Student: A methionine on one of the target's strands stands out at this site, with both binder helices lying against it. The target is a bacterial thioredoxin-dependent peroxiredoxin, and the binder is a 64-residue minibinder.

Target: MQIRSVSSTGRVRRGNRAATAQRAVEPTLRPGDRAPQFALPDADMEMFELAAALRSNHVVLYFYPRANTPGCTRQAADFTDREGDFAALGCVVVGVSPDDCLTLADFRDEHGLSVRLLSDEDSEICRLYDVWRKKEVDGFSKMAVLRSTFVIDRDGVVRHALYDVNPRGHAAEVLELVRAMDARNTHNGNR

Starting binder: SQEILDTKLIIRIAKEFLVTLQGYLDDAVDSGDTAAAARTRAAYERTEVFLKAQQEKLARLQAQ

Structure prediction before any mutation:
């Protein structure tokens, strides 16, 4: 029995430079702040650029610690299940983790996910969004992704910044936040 | 300006990803996975196009 996904990703490459650079603390994002711009490759090795996505869509940008854990799988599946509802509101959902592209492709395929998954191997965008945080486990400290979600409107403005979220029920909560945002915009535009 | 800094970050990430893609290609070739090698080569070429576009953007921004 093969325990691993039989992926061809057995190499160790240059994903380790971030840990030694410094302890620079990015400002914690709040509603009204401009979303930091970036680009990252996705599970299909296609570059995603936030500015380009925002020209046509609101973006739900969520950060999760690691593919193929139960919480991360549920969160991604719940967003996948609601992707049509998000799309009807002019919104795309994009997930970010430190996993490499090949790991994300296996994760997507194994669980039938359709949300776009981005690879942040060096945790650089996690740091840029201030979601690369110290976590204590059994008396030892390590840096990890704080499960967080940002709702970014087409103007690149953070409308919601949700930190330390529970993956259970989270996608439904985010969908309601986007609905409330869209209802307000539709009402204003029909004056 | 912030746009210059954002573009420099994106350029660095694209360059790092080209290095990653070379690793994926080497692994695919070593394992004889010709489909993975073809996909990875195509991704490398697309990333080069993306990188060039970002470098041209940076040059325009710096000329302002």
């Amino acid at each position: 029995m093969q325990i691993r996904s039989v992926s061809s990703t057995g190499r160790v490459r240059r994903g380790n430079r971030a840990a030694t650079a410094q302890r620079a603390v990015e400002p914690t994002l709040r509603p009204g702040d401009r979303a930091p711009q970036f680009a990252l490759p996705d599970a299909d090795m296609e570059m995603f650029e936030l500015a380009a996505a925002l020209r046509s869509n609101h973006v739900v940008l969520y950060f999760y610690p690691r593919a193929n854990t139960p919480g991360c799988t549920r969160q991604a599946a719940d967003f996948t299940d609601r992707e049509g509802d998000f799309a009807a509101l002019g919104c795309v959902v994009v997930g970010v983790s430190p996993d490499d592209c090949l790991t994300l492709a296996d994760f997507r395929d194994e669980h039938g996910l359709s949300v776009r998954l981005l690879s942040d191997e060096d945790s650089e965008i996690c740091r840029l969004y201030d979601v690369w945080r110290k976590k204590e486990v059994d008396g030892f400290s390590k840096m990890a992704v704080l499960r967080s979600t940002f709702v970014i409107d087409r103007d690149g403005v953070v409308r919601h910044a949700l930190y330390d979220v529970n993956p259970r029920g989270h996608a439904a909560e985010v969908l309601e936040l986007v609905r409330a945002m869209d209802a307000r915009n539709t009402h204003n535009g029909n004056r | 300006s912030q746009e210059i800094l954002d573009t420099k970050l994106i350029i660095r990430i694209a360059k790092e990803f080209l290095v990653t893609l070379q690793g994926y290609l080497d692994d695919a070739v070593d394992s004889g996975d010709t489909a993975a090698a073809a996909r990875t080569r195509a991704a490398y070429e697309r990333t080069e196009v993306f990188l060039k576009a970002q470098q041209e953007k940076l040059a325009r921004l710096q000329a302002q």

Tutor: That is the target's Met45, met by binder Phe17, Leu21 and Tyr24 from the first helix and Ala43 from the second. Nearby, binder Ile10 rests on target Phe38 and Ala39, and binder Phe50 on target Ala39 and Met47. All structures and outcomes here are computed, by comparing predicted interfaces, and none is measured. Each mutant is built on the running best and judged against it.

Student: Would Phe17→Ile/Arg39→Tyr make the binder better?

Tutor: Probably not; it looks far worse. Binder Phe17 lies against target Pro41, Met45 and Cys101, while binder Arg39 only grazes Met45. The mutant has no reliable predicted placement. Isoleucine may fill the ring's space poorly, but either mutation could be responsible.

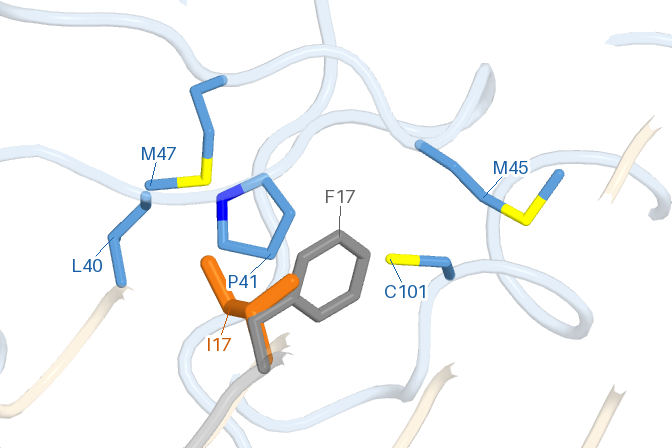
Phe17→Ile overlaid on the earlier pose near target Pro41, Met45 and Cys101, with the old side chain gray, the new one orange and target residues blue. Here and below, any dashes link polar atoms that lie close in one sampled model; the discussion ignores those that don't recur across predictions.

Student: If Phe17→Gln were made alone, would you expect a stronger or weaker binder?

Tutor: Much weaker, by prediction. Gln17 touches target Pro41 and Met47 but gives up Met45 and Cys101. A flexible, polar side chain seems a poor substitute for a flat ring on this largely nonpolar patch.

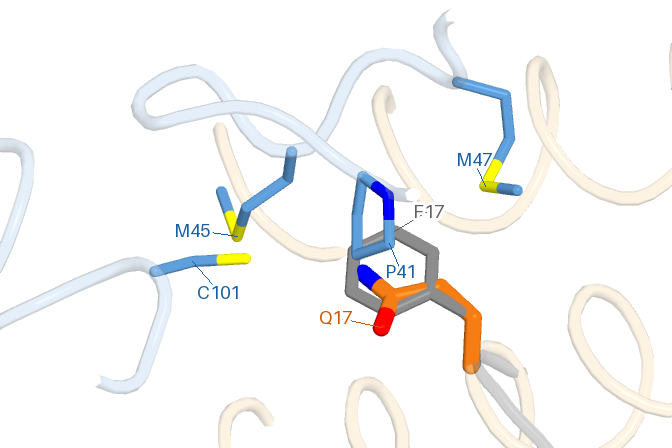
Phe17→Gln with target Pro41, Met45, Met47 and Cys101.

Student: Where does Leu9→Ile/Arg12→Leu fall: stronger, weaker or no change?

Tutor: Predicted to be far weaker. Binder Arg12 loses its salt bridge to target Glu124, and the binder shifts, leaving Leu12 brushing the target's Ile3, Arg4 and Val6. Ile9 also drops the leucine's faint contact with target Gln37, Glu124 and Leu128. The lost charge pair is a plausible cause, though it isn't isolated.

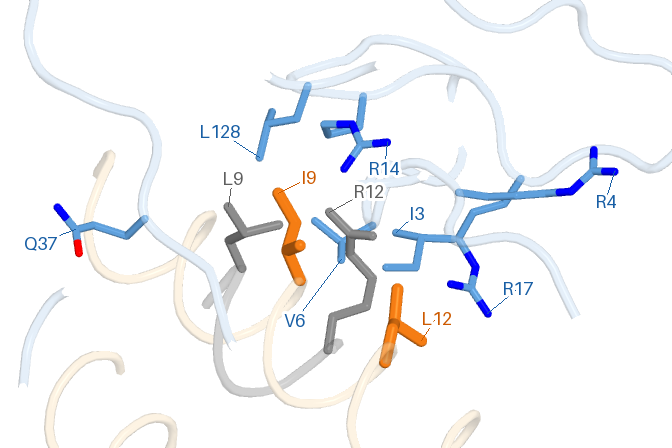
Leu9→Ile/Arg12→Leu with target residues including Ile3, Arg4, Val6, Gln37 and Leu128.

Student: Would Asp26→Asn improve the binder?

Tutor: Probably, yes, and it becomes the running best. Neither side chain at this first-helix position makes lasting contact with the target, so the contacts don't explain the predicted gain. Removing a negative charge might help near a site rich in acidic residues, but that is a guess.

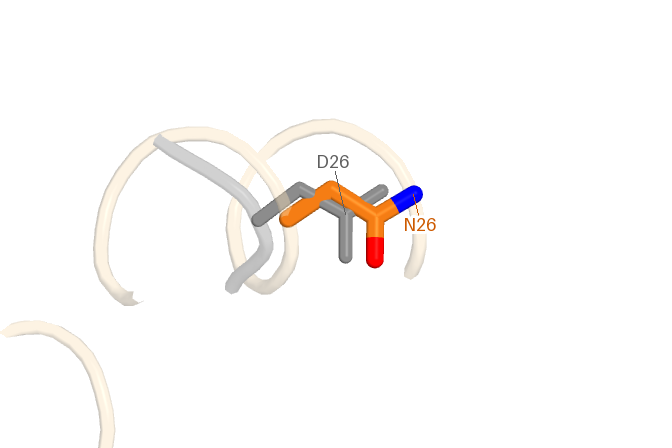
Asp26→Asn, with no target residue near enough to draw.

Student: With Ile10→His, would you call the binder stronger or weaker?

Tutor: Neither; it is predicted to be comparable. His10 keeps target Phe38 and Ala39 and adds Glu49, while binder Leu9 and Ile13 pick up Phe38 and Ala39 respectively. However, binder Gln54 loses its hydrogen bond to Glu49, and Phe17 loses a contact it has with target Met47 in the running best. The changes may cancel, and Ile10 stays.

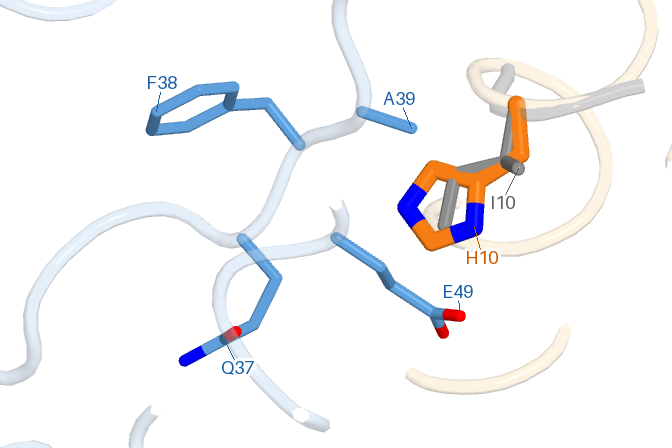
Ile10→His with target Gln37, Phe38, Ala39 and Glu49.

Student: Sort Tyr24→Trp into one of three bins: stronger, weaker or no change.

Tutor: No real change is predicted. Binder Tyr24 sits against target Met45 and Leu102 and hydrogen-bonds to the backbone of Cys101. Tryptophan gives up that bond but covers all of these residues plus Asp100, while binder Phe17 loses Met47. Extra ring surface perhaps offsets the losses. We keep the tyrosine.

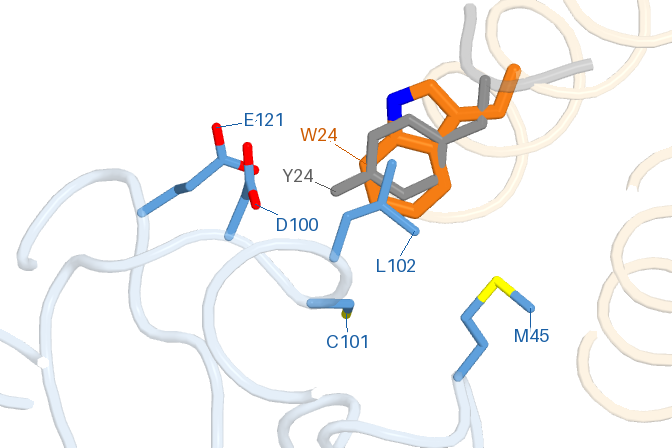
Tyr24→Trp with target Met45, Asp100, Cys101 and Leu102.

Student: Would Ile10→Trp/Leu21→Met make it better?

Tutor: Probably not; it looks much worse. Binder Ile10 rests on target Phe38 and Ala39, and Leu21 on Met45, but the mutant cannot be placed with confidence. Tryptophan may be too bulky where isoleucine and histidine fit, though the methionine could also be at fault.

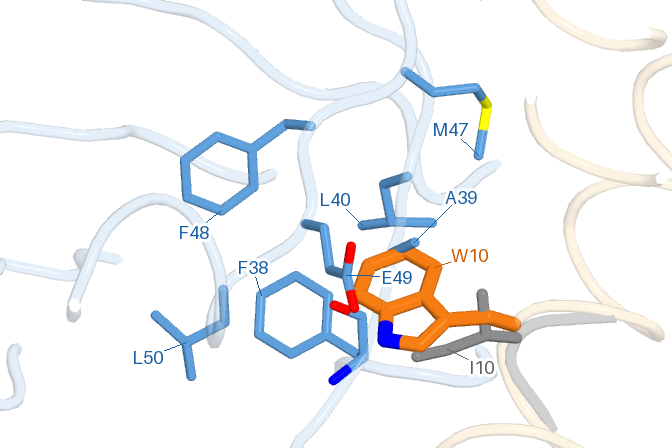
Ile10→Trp overlaid on the earlier pose near target Phe38, Ala39, Met47 and Glu49.

Student: If Leu9→Lys/Thr47→Arg were made, would it be stronger or weaker?

Tutor: It is expected to be far weaker. Binder Leu9 lightly touches target Gln37, Glu124 and Leu128, and Thr47 skims Met45 and Met47. With both replaced, the binding arrangement is uncertain. Long, charged side chains may be awkward here, especially beside the methionines, but the two effects can't be separated.

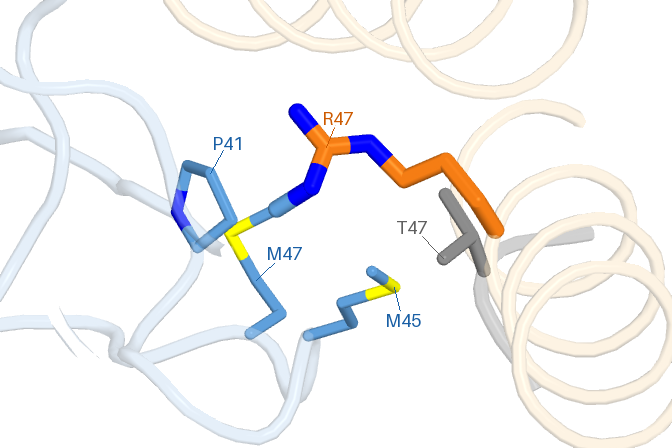
Thr47→Arg with target Pro41, Met45 and Met47.

Student: Which bin does Arg39→Thr go in?

Tutor: Weaker, by a wide predicted margin. Like the arginine, binder Thr39 only grazes target Met45, though Tyr24 loses its hydrogen bond to the Cys101 backbone. That hardly explains the drop, since the tryptophan mutant manages without the bond. Threonine suits helices less well than arginine and might unsettle the second helix.

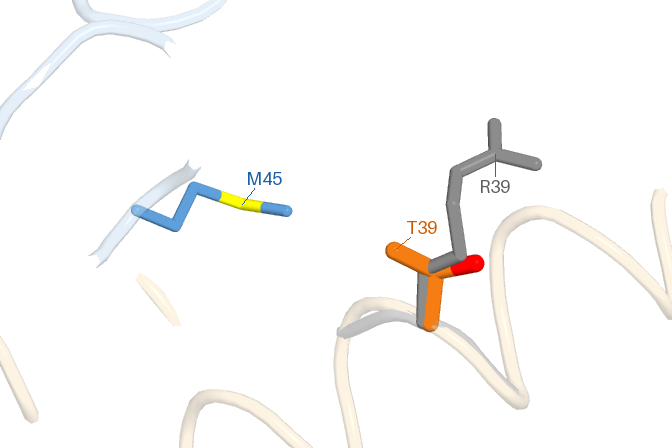
Arg39→Thr near target Met45, with the old binder overlaid on the new pose.

Student: Would Phe17→His/Arg46→Ser make the binder better?

Tutor: Probably, yes, and this is the new running best. His17 keeps target Pro41, Met45 and Met47, lets go of Cys101, and adds a hydrogen bond to the Met45 backbone. On the second helix, Ser46 hydrogen-bonds to target Glu46, replacing the arginine's packing and salt bridge. Binder Ile13 also settles against target Leu40.

Student: Why might histidine suit position 17 when glutamine doesn't?

Tutor: Both are polar, but histidine retains a flat ring, so it can plausibly pack like phenylalanine while also bonding to the strand. Still, it comes together with Ser46, so neither can take the credit alone.

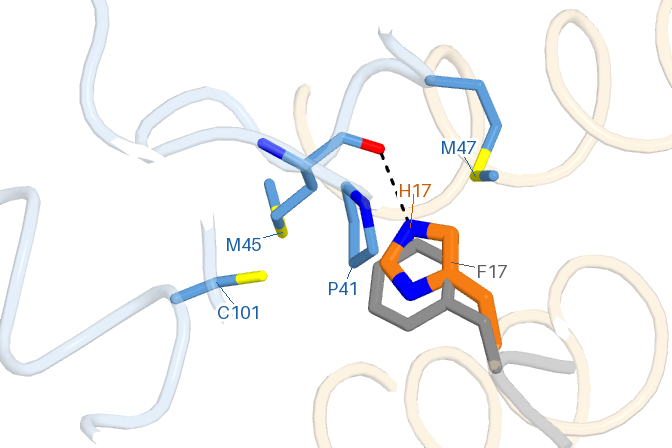
Phe17→His with target Pro41, Met45, Met47 and Cys101.

Student: With His17→Arg/Leu21→Ile, do you expect a stronger or weaker binder?

Tutor: Much weaker, with no dependable pose predicted. These mutations replace both the ring that bonds to target Met45 and the leucine that leans on it. Arginine may be too long and charged for the spot, or isoleucine's branch near the backbone may fit badly.

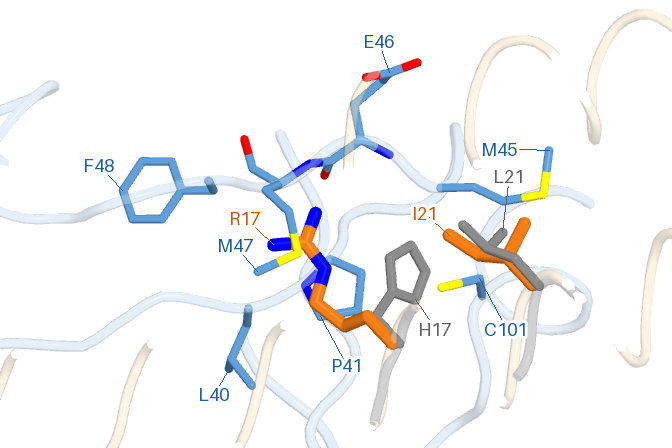
His17→Arg/Leu21→Ile overlaid on the earlier pose near target Pro41, Met45, Met47 and Cys101.

Student: Sort Arg39→Pro: stronger, weaker or no change?

Tutor: Far weaker in the prediction, and its position on the target is unresolved. Binder Arg39 has only slight contact with target Met45, so I suspect the helix itself. Proline lacks the backbone NH that helical hydrogen bonding needs. Tyrosine and threonine also favor helices less than arginine does, which would fit the earlier results.

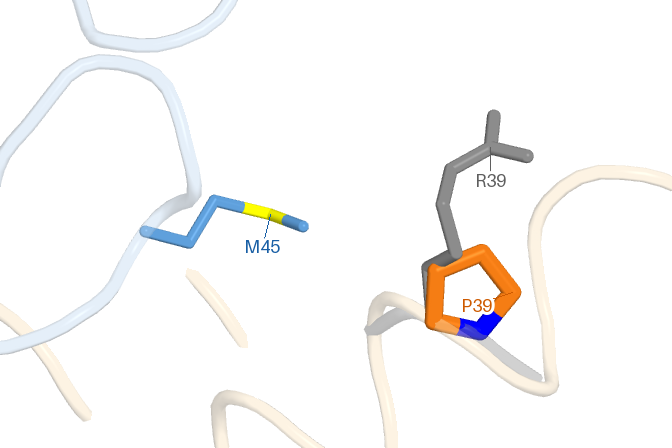
Arg39→Pro overlaid on the earlier pose near target Met45.

Student: Would Thr40→Val help?

Tutor: Probably not; it looks unchanged. Swapping a hydroxyl for a methyl turns a glancing touch on target Met45 into real packing, but apparently that adds little to an already well-covered residue. Binder Thr40 stays.

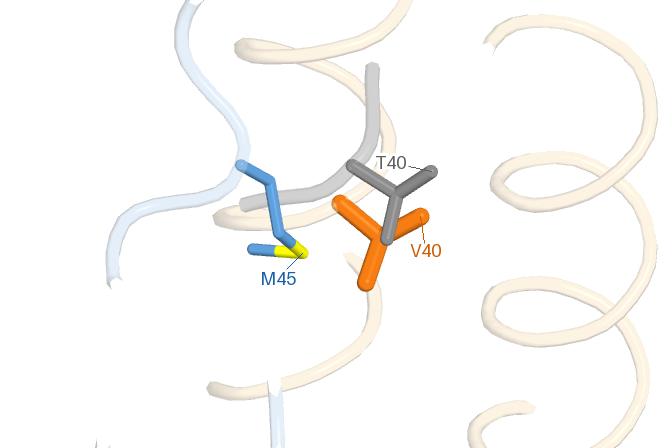
Thr40→Val with target Met45.

Student: If Phe50→Leu were made, would you call it stronger or weaker?

Tutor: Predicted to be much weaker. In the running best, binder Phe50 spans target Ala39, Met47 and Glu49. Leucine loses Ala39 and only skims the others. Binder Thr47 gains contact with Met47, but that doesn't seem to replace the ring's breadth.

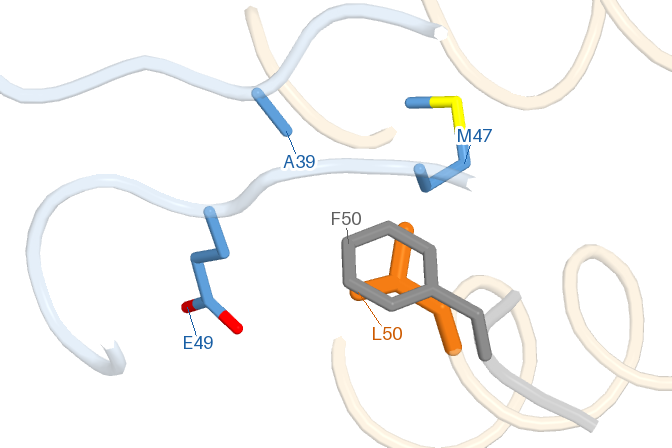
Phe50→Leu with target Ala39, Met47 and Glu49.

Student: And which bin for Ala43→Tyr?

Tutor: Weaker, with a large predicted loss. Both residues lie against target Met45, so the contacts alone don't explain it. My inference is that alanine lets the second helix sit close, whereas tyrosine crowds it.

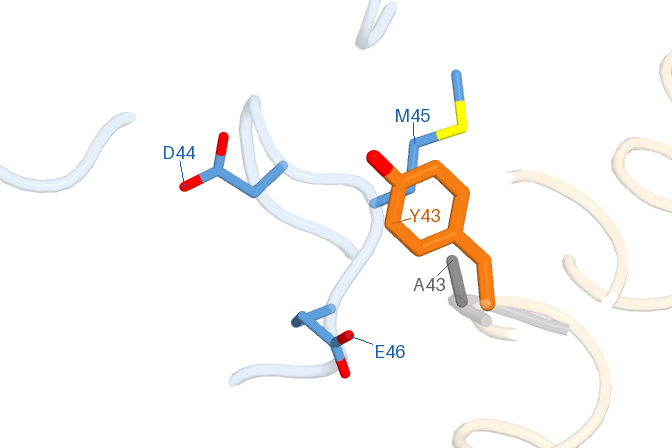
Ala43→Tyr with target Asp44, Met45 and Glu46.

Student: Would Tyr24→Gln make the binder better?

Tutor: Probably not; it looks far worse. Binder Tyr24 now covers target Met45, Cys101 and Leu102, while glutamine only brushes Met45 and Leu102. Since tryptophan is tolerated, a broad aromatic face seems to matter more here than the ability to hydrogen-bond.

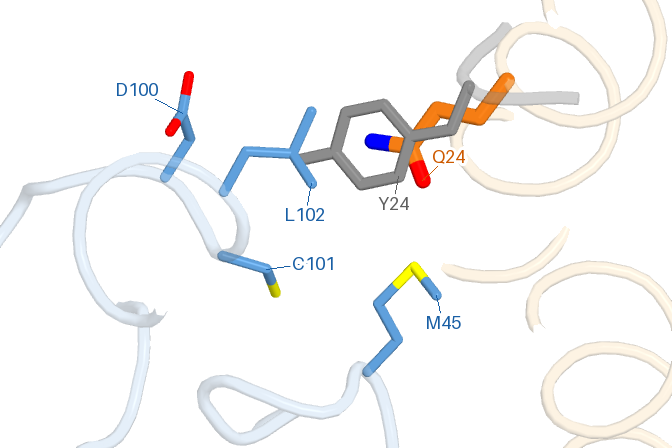
Tyr24→Gln with target Met45, Asp100, Cys101 and Leu102.

Student: If Phe50→Ile/Lys57→Met were made, would it be stronger or weaker?

Tutor: Far weaker, as modelled. Ile50 holds target Met47 and Glu49 but misses Ala39, and binder Thr47 again gains Met47. Met57 loses the lysine's light touch on Glu49. The result echoes leucine at position 50, although the lost positive charge may contribute too.

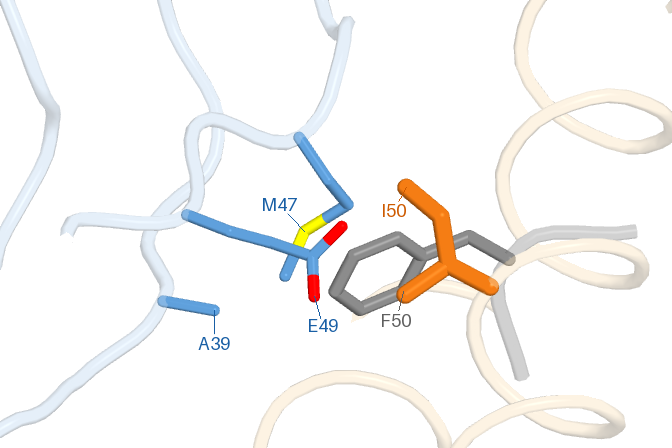
Phe50→Ile with target Ala39, Met47 and Glu49.

Student: Which design comes out best overall?

Tutor: The one carrying Phe17→His/Asp26→Asn/Arg46→Ser. It is predicted to bind far better than the start, with a confidently modelled interface.

Final binder: SQEILDTKLIIRIAKEHLVTLQGYLNDAVDSGDTAAAARTRAAYESTEVFLKAQQEKLARLQAQ

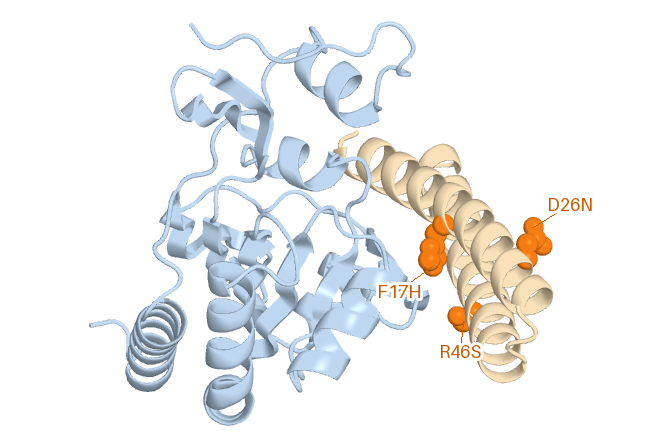
The final complex, with the target pale blue, the binder pale orange and side chains that differ from the start as orange spheres.

Student: So what does this target want from a binder?

Tutor: The predictions favor a close fit around target Met45 and Met47, built on rings at binder positions 17, 24 and 50. Histidine at 17, paired with serine at 46, packs and also bonds to the Met45 backbone. Position 24 takes tyrosine or tryptophan, and 50 prefers phenylalanine, which reaches target Ala39. Beside Met45, they favor a small alanine at 43 and keeping Leu21, though that leucine is never changed alone. Position 10 accepts isoleucine or histidine against target Phe38 and Ala39.

Around this core, the best design pairs binder Arg12 with target Glu124, Ser46 with Glu46 and Gln54 with Glu49. Away from the contacts, asparagine is favored over aspartate at 26. The predictions argue against trading the rings for glutamine or aliphatic side chains, adding bulk at 43, or replacing Arg39 with residues less suited to a helix, even though it scarcely meets the target.